# Reading a minibinder interface on RecX

The target is RecX from Gammaproteobacteria, a regulator of the recombination protein RecA. Its site includes helical residues R14, M18, D19, L21, A22, R23, A53, E54, R61 and R73, and loop residues R24, E25, G55 and L56.

Target sequence, possibly a single domain: MGYMDGKSTLVEVRVAAMDLLARREHSRRELHNKLERRFSEDQVAQALQTLAAEGLQSDSRFAEAFVRQRSQRGYGPLRIRQELRQRGISDALVAETLESCDVDWYEALEGVVERKYGGHPATDLKEKARRQRFLLYRGFAGEQIREVLD

Starting binder, 79 residues: MEVPKSSEPNKKPAFFEKTVPPSASKEEIKEIKEAFKKEAEEYAKKNGLKILVSRAKAYAEDEDDDIDVRVIVLFEKIQ

Modelled complex:
């Protein structure tokens, strides 16, 4: 018989989801988006609900890992917040994750400036504006950027 | 090994991770995966658990990135 029943398909969805989770943490939305290309929405939702209940999938762990990884790559909290929302993390969890992380955003910003510009002050206002635009793009707050660049 | 909380009372997840440089050999990665699986088996025996499922992957986003070697495991209590 070439037709599989719903139980067999749910096992396939679970296996595919676990392979993704074995690579790294994923948000529930990330997994849903990746898996719905291969499986029905209802089966994906059901498998992910089970994986979350078991603790194999966690939006909270995903968010914590994401903040750590992105901050280490020189991104600021405003951009990280936007990226977490895009991956389906609730506003409450985004705020909680950023509030409870142990990242010193001022120190992170200073690190980006040192790595990018070597500790050399901007030579004119045009250079300073270019640096400000770059750091804003990285997601640091304008007030903090002005403190570090001034 | 990290052991996150589960809302399933008889089930317990666990995660094993190690980061290696991109120059790490396939043999080194295989040895790390095997060591994590052995560690999970020892943990299961010590704590009266059985392994329901495990998955092992080595993953890097880009070819120049460090490689994350991960094993995820779901344990179940033995009654």
């Amino acid at each position: 018989m070439g037709y599989m029943d719903g139980k067999s398909t749910l096992v396939e969805v679970r296996v595919a989801a676990m392979d993704l989770l074995a690579r790294r943490e994923h948000s529930r939305r990330e997994l849903h988006n990746k898996l719905e290309r291969r499986f029905s929405e209802d089966q994906v939702a059901q498998a992910l609900q089970t994986l979350a209940a078991e603790g194999l999938q966690s939006d909270s762990r995903f968010a914590e890992a994401f903040v750590r990884q992105r901050s280490q790559r020189g991104y600021g909290p405003l951009r990280i917040r936007q990226e977490l929302r895009q991956r389906g993390i609730s506003d409450a969890l985004v705020a909680e994750t950023l509030e409870s992380c142990d990242v010193d955003w001022y120190e992170a910003l200073e690190g980006v400036v040192e790595r990018k510009y070597g500790g050399h002050p901007a030579t004119d206002l045009k250079e300073k504006a270019r640096r400000q635009r770059f750091l804003l793009y990285r997601g640091f707050a304008g007030e903090q950027i002005r403190e570090v660049l001034d | 090994m990290e052991v996150p909380k589960s809302s399933e009372p008889n089930k317990k997840p666990a995660f094993f991770e190690k980061t290696v440089p991109p120059s790490a050999s396939k043999e080194e990665i295989k040895e790390i995966k095997e060591a994590f699986k052995k560690e999970a088996e020892e943990y299961a025996k010590k704590n009266g658990l059985k392994i329901l499922v495990s998955r092992a992957k080595a993953y890097a986003e880009d070819e120049d990135d460090d490689i994350d070697v991960r094993v995820i495991v779901l344990f179940e209590k033995i009654q």

Every structure and binding effect here comes from computation, not experiment. Each mutant is compared with the parent sequence, the best design so far. Edited residues belong to the binder, and the residues they touch belong to the target.

## E8F/V73Q

Problem: Loop residue E8 packs against A53 and E54 and shares a backbone hydrogen bond with A53; V73 grazes L56. Is E8F/V73Q affinity-enhancing, affinity-reducing or affinity-neutral?

Solution: Strongly affinity-reducing, by prediction. The mutant cannot be placed reliably on the target, so contacts cannot tell us which edit is responsible.

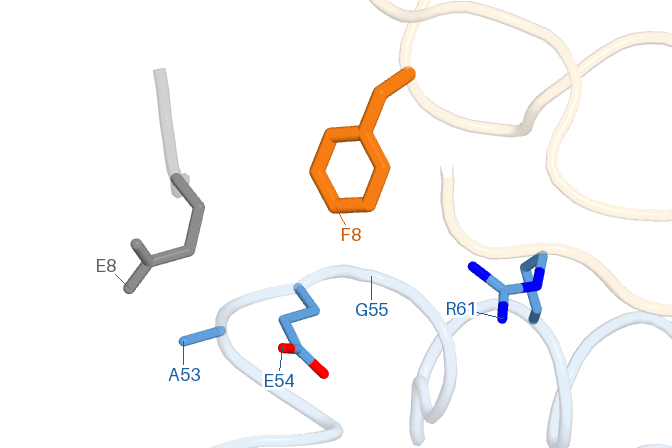
E8F overlaid on the parent's pose near target A53 and E54, with the old side chain gray, the new orange and target residues blue. Only one of the repeated predictions is pictured each time, with dashes for its possible hydrogen bonds; the text follows the consensus of the predictions, so the two can differ.

## P13I/I72L/L74Q

Problem: P13 rests on G55 and L56, I72 on M18, L21 and A22, and L74 on E54 and L56. Is P13I/I72L/L74Q likely to be stickier?

Solution: No, likely far less sticky. I13 loses G55, L72 trades L21 for L56, and Q74 leaves L56 to hydrogen-bond with R14 and E54. Polar bonds may be poor compensation for disturbed hydrophobic packing.

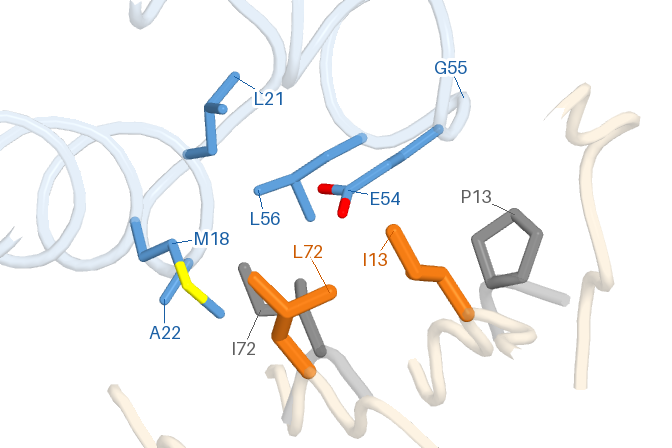
I72L and P13I beside target M18, L21, A22 and L56.

## S7L/L74A

Problem: S7 hydrogen-bonds to the backbone of A53, and L74 covers E54 and L56. Does S7L/L74A weaken binding?

Solution: Yes, severely in the model, and no dependable pose emerges. Alanine may leave a gap over target L56, though S7L could also contribute.

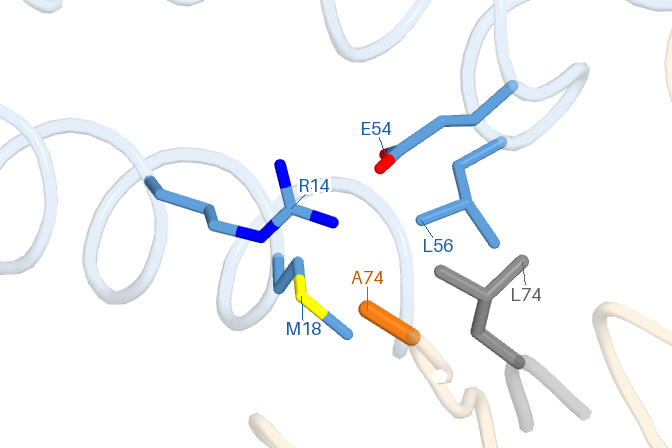
L74A near target E54 and L56.

## P4I/T19V/K57F

Problem: P4 touches R61, T19 has no lasting contact, and K57 lies against D19, A22 and R23. Can P4I/T19V/K57F out-bind the parent sequence?

Solution: No, it is predicted to fall far short. Its placement is too uncertain for contacts to explain why.

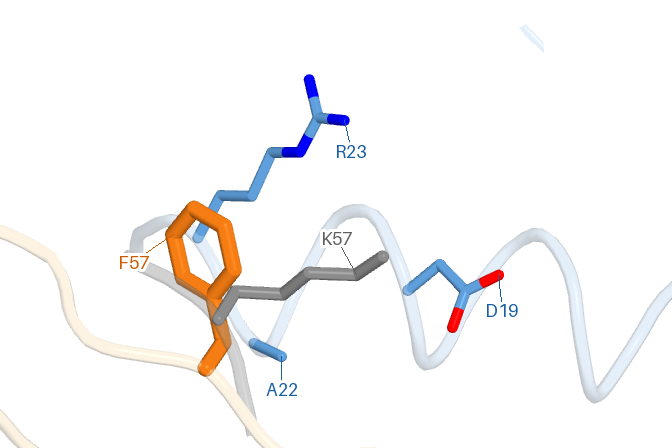
K57F beside target D19, A22 and R23.

## V53E/D62R

Problem: V53, on the second strand, packs against M18, while D62 has no steady partner. Should we worry that V53E/D62R wrecks binding?

Solution: No, it is predicted to enhance it. Binder E53 keeps M18 and adds packing and a salt bridge with R14, while R62 finds no steady partner. The bridge probably explains the gain, although the edits are not tested separately. This mutant becomes the parent sequence.

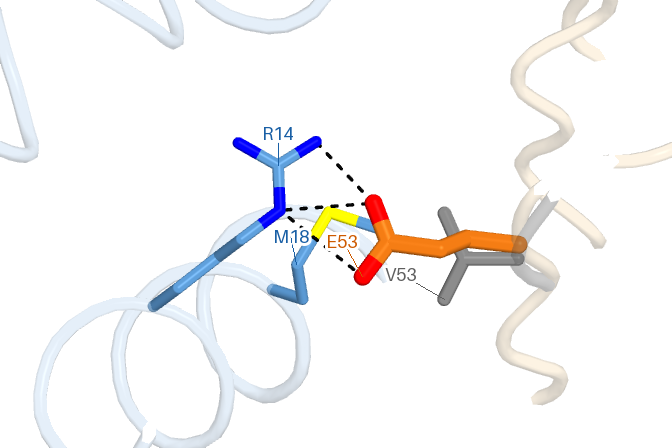
V53E beside target R14 and M18.

## E53I/K57E/I72L

Problem: E53 bridges to R14, K57 touches D19, A22 and R23, and I72 covers M18, L21 and A22. How would you categorise E53I/K57E/I72L?

Solution: Strongly affinity-reducing in the model. I53 loses R14, and E57 puts a negative charge beside acidic D19. L72 keeps the old contacts and adds L56, so electrostatics seems the likelier cause.

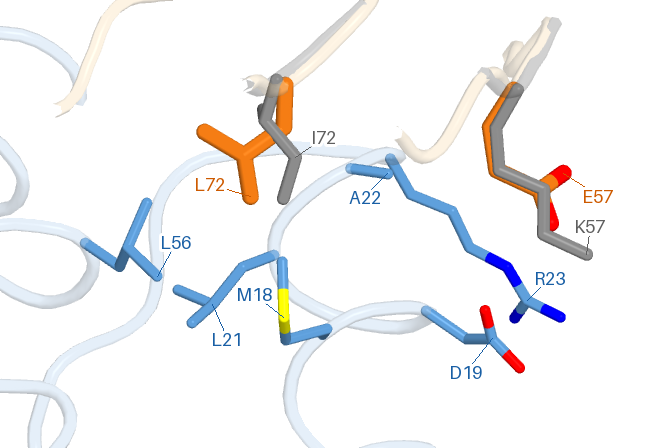
I72L and K57E near target M18, D19, A22 and R23.

## F15W/L74V

Problem: F15 packs against L56 and R61, and L74 against E54 and L56. Is F15W/L74V likely to make the binder stickier?

Solution: No, likely much less sticky. W15 retains only R61, and the shorter V74 merely brushes R14 and L56. Both loosen their hold on target L56, suggesting that fit matters beyond hydrophobicity alone.

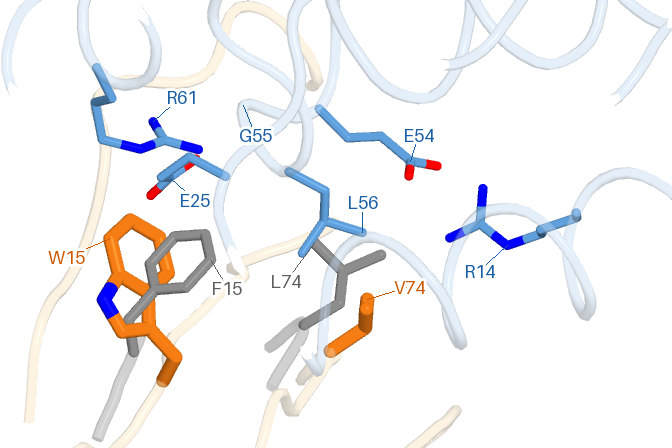
F15W and L74V around target E54, L56 and R61.

## R55Q/D65L/L74I

Problem: R55 packs on M18 and bridges to D19, D65 bridges to R73, and L74 contacts E54 and L56. Does R55Q/D65L/L74I weaken binding?

Solution: Yes, it is predicted to. I74 keeps both partners and Q55 keeps M18, but the uncharged replacements give up both salt bridges. Binder K57 now pairs with D19, apparently without making up the loss.

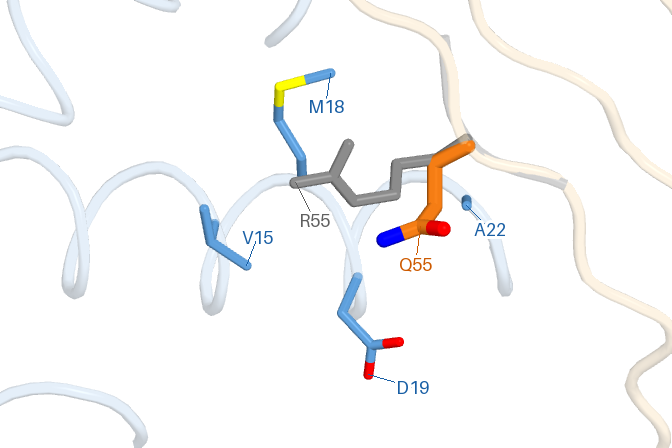
R55Q near target M18 and D19.

## K26E/Y59A

Problem: Helix residue K26 makes no steady contact, and Y59 leans on R23. Can K26E/Y59A out-bind the parent sequence?

Solution: No, the prediction is roughly a tie. E26 remains unengaged and A59 still touches R23, so the aromatic ring seems dispensable. The parent sequence stays.

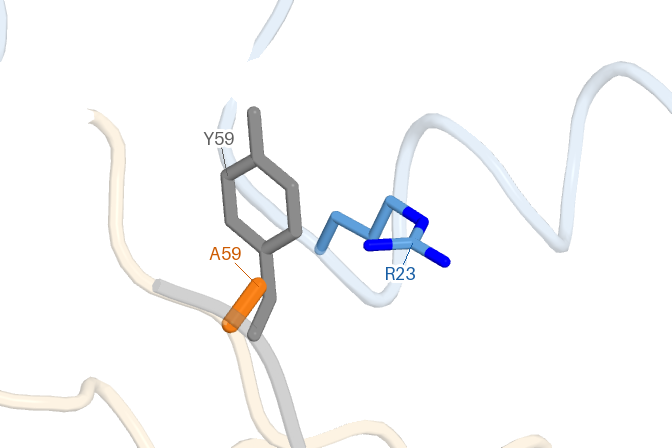
Y59A beside target R23.

## S6D/R55T/L74M

Problem: S6 hydrogen-bonds to the backbone of A53 and E54, R55 engages M18 and D19, and L74 meets E54 and L56. Should we fear S6D/R55T/L74M?

Solution: Yes, binding is predicted to worsen. D6 disengages, binder S7 loses its bonds to A53, and T55 touches only A22. Since M74 keeps both partners, the released loop and lost arginine are the likelier causes.

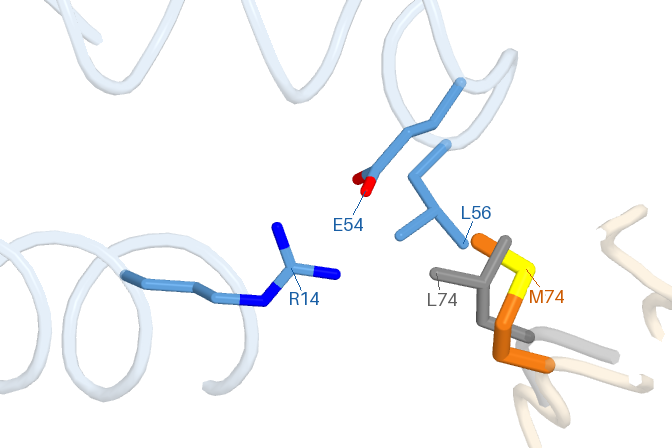
L74M near target E54 and L56.

## E8L/Y59F

Problem: E8 contacts A53 and E54, with a backbone hydrogen bond to A53, and Y59 touches R23. Which category fits E8L/Y59F?

Solution: Affinity-neutral, as modelled. L8 keeps the packing without the hydrogen bond, and F59 stays on R23. Neither the acid nor the hydroxyl appears essential. These edits are not carried forward.

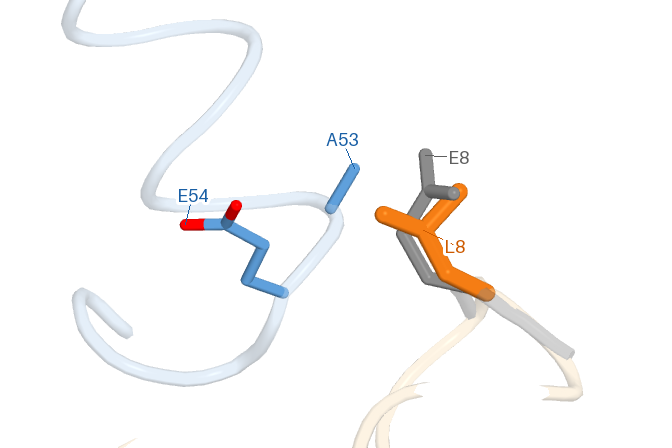
E8L beside target A53 and E54.

## E53I/E61R/L74F

Problem: E53 engages R14 and M18, E61 grazes Q69, and L74 sits on E54 and L56. Is E53I/E61R/L74F likely to be stickier?

Solution: No, likely far less sticky, with no trustworthy pose. Isoleucine cannot form the R14 salt bridge and phenylalanine may crowd L56, but these are guesses.

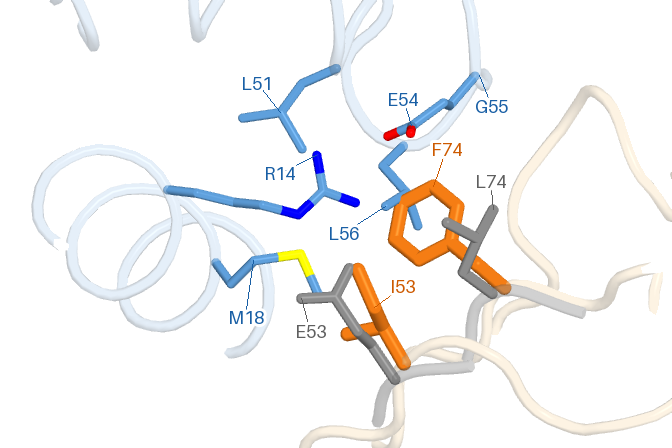
L74F and E53I overlaid on the parent's pose near target R14, M18, E54 and L56.

## S6I/R70Y

Problem: S6 bonds to the backbone of A53 and E54. Binder R70 bonds to that of L21 and A22 and packs on A22 and R24. Does S6I/R70Y weaken binding?

Solution: Yes, greatly by prediction, leaving the pose unresolved. Both edits remove side chains suited to donating hydrogen bonds to backbone oxygens, which may release two anchors at once.

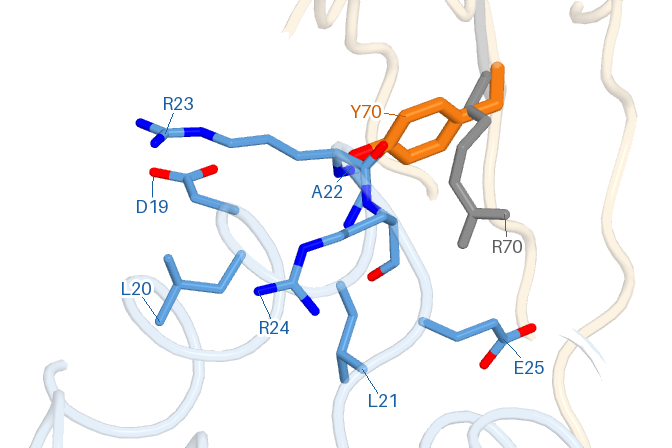
R70Y overlaid on the parent's pose near target L21, A22 and R24.

## S6Y/P13M

Problem: S6 holds the backbone of A53 and E54, and P13 lies on G55 and L56. Can S6Y/P13M out-bind the parent sequence?

Solution: No, it is predicted to fall short. M13 keeps both partners and adds R61, but binder F15 loses L56. Y6 only skims A53, and binder S7 loses its main-chain bond there. Tyrosine may be too bulky to replace serine's close hydrogen bonding.

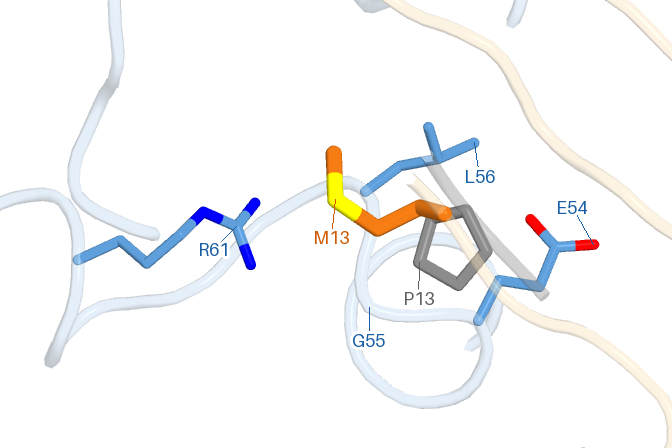
P13M beside target G55, L56 and R61.

## R55M/K57L/Y59E

Problem: Along one strand, R55 engages M18 and D19, K57 touches D19, A22 and R23, and Y59 meets R23. Should we worry about R55M/K57L/Y59E?

Solution: Yes, binding is predicted to worsen sharply. E59 gains a salt bridge to R23, but M55 can only pack on M18 and D19, and L57 leaves D19. Binder D65 also loses its bridge to R73. Leaving target D19 without a positive partner is probably costly.

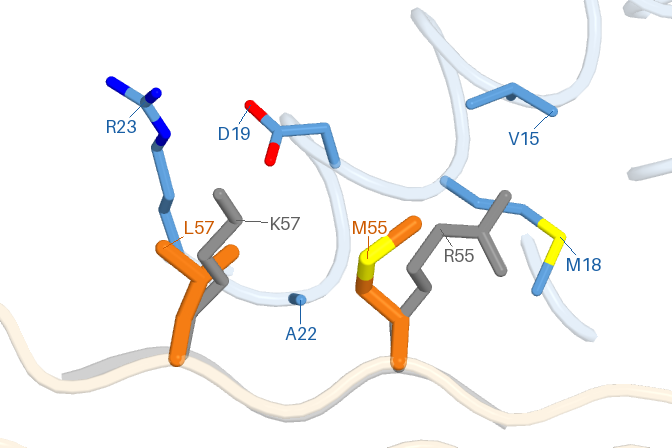
R55M and K57L near target M18, D19, A22 and R23.

## E8W/R70P

Problem: E8 touches A53 and E54, while binder R70 bonds to the backbone of L21 and A22. How would you categorise E8W/R70P?

Solution: Strongly affinity-reducing, by prediction, and no clear pose results. Proline cannot donate those hydrogen bonds and tends to disrupt strands, though tryptophan's bulk may also matter.

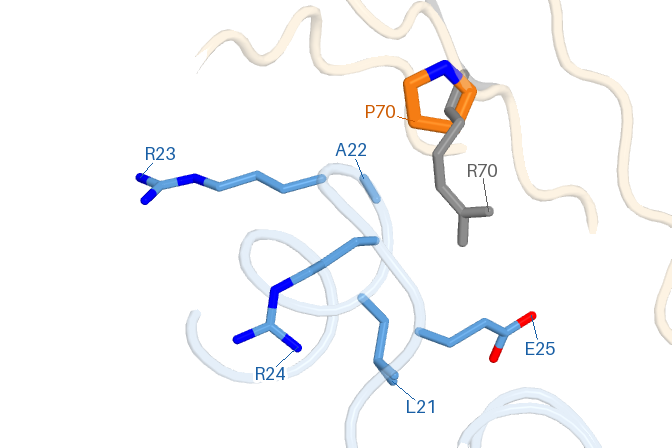
R70P overlaid on the parent's pose near target L21, A22 and R24.

## K11L/E53S/E63P

Problem: K11 bridges to E54, binder E53 bridges to R14, and E63 has no steady contact. Is K11L/E53S/E63P likely to be stickier?

Solution: No, likely less sticky. L11 hardly reaches E54, and P63 remains unengaged. S53 keeps M18 and hydrogen-bonds to R14, which probably cannot compensate for two lost charge pairs.

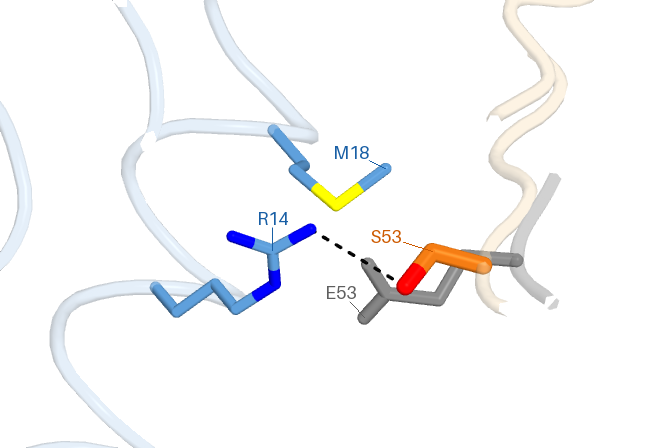
E53S beside target R14 and M18.

## P4G/S7K/K57G

Problem: P4 touches R61, S7 bonds to the backbone of A53, and K57 lies against D19, A22 and R23. Does P4G/S7K/K57G weaken binding?

Solution: No, it is predicted to strengthen it, and the edits are kept. G4 lets go, K7 retains the main-chain bond and packs on A53, and G57 just brushes A22 and R23. Binder E61 gains a salt bridge with target R70, and binder R70 with target E25. Removing the side chain at 57 may let the surfaces settle together, but no edit can be credited alone.

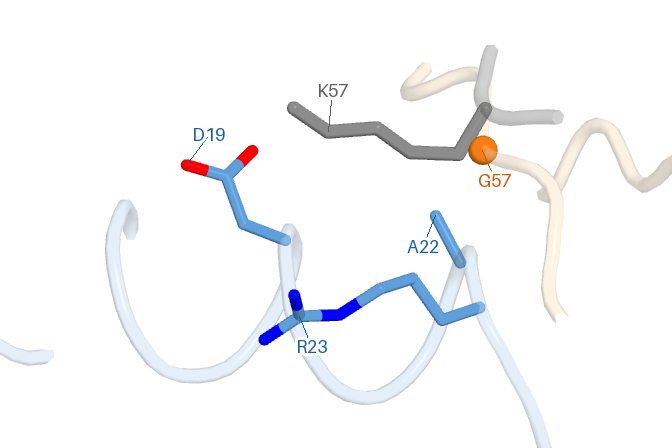
K57G near target D19, A22 and R23.

## What RecX wants from a binder

The best design carries P4G/S7K/V53E/K57G/D62R. It is predicted to bind far better than the start, with a confidently modelled interface.

Final sequence: MEVGKSKEPNKKPAFFEKTVPPSASKEEIKEIKEAFKKEAEEYAKKNGLKILESRAGAYAEREDDDIDVRVIVLFEKIQ

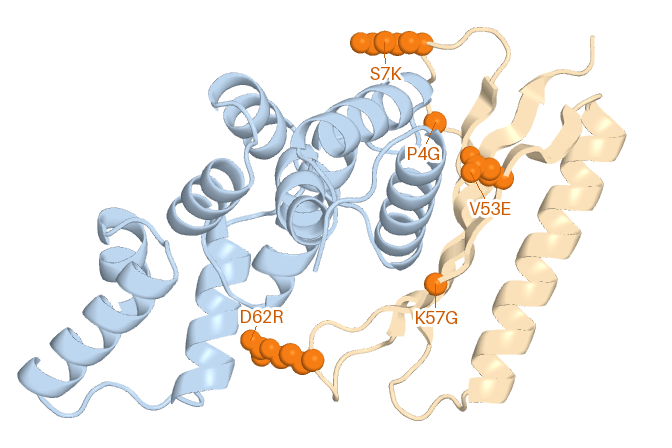
The final complex, with the target pale blue, the binder pale orange and side chains changed from the start as orange spheres.

The predictions favor a closely fitted hydrophobic centre: binder P13, F15 and L74 around target L56, and binder I72 over target M18, L21 and A22. Every mutant replacing one of these fares worse, though always alongside other edits.

Around that centre, they favor complementary charges: binder E53 with target R14, binder R55 with target D19, binder K11 with target E54, and binder E61 and D65 with the target's R70/R73 patch. Small, polar S6 and long, basic R70 on the binder supply hydrogen bonds to the target backbone.

Binder positions 8 and 59 tolerate some substitutions, and glycine at 57 appears in the best design. The predictions argue against reshaping L74, replacing the backbone anchors, putting an acid or large hydrophobe at 57, or trading the established salt bridges for uncharged side chains.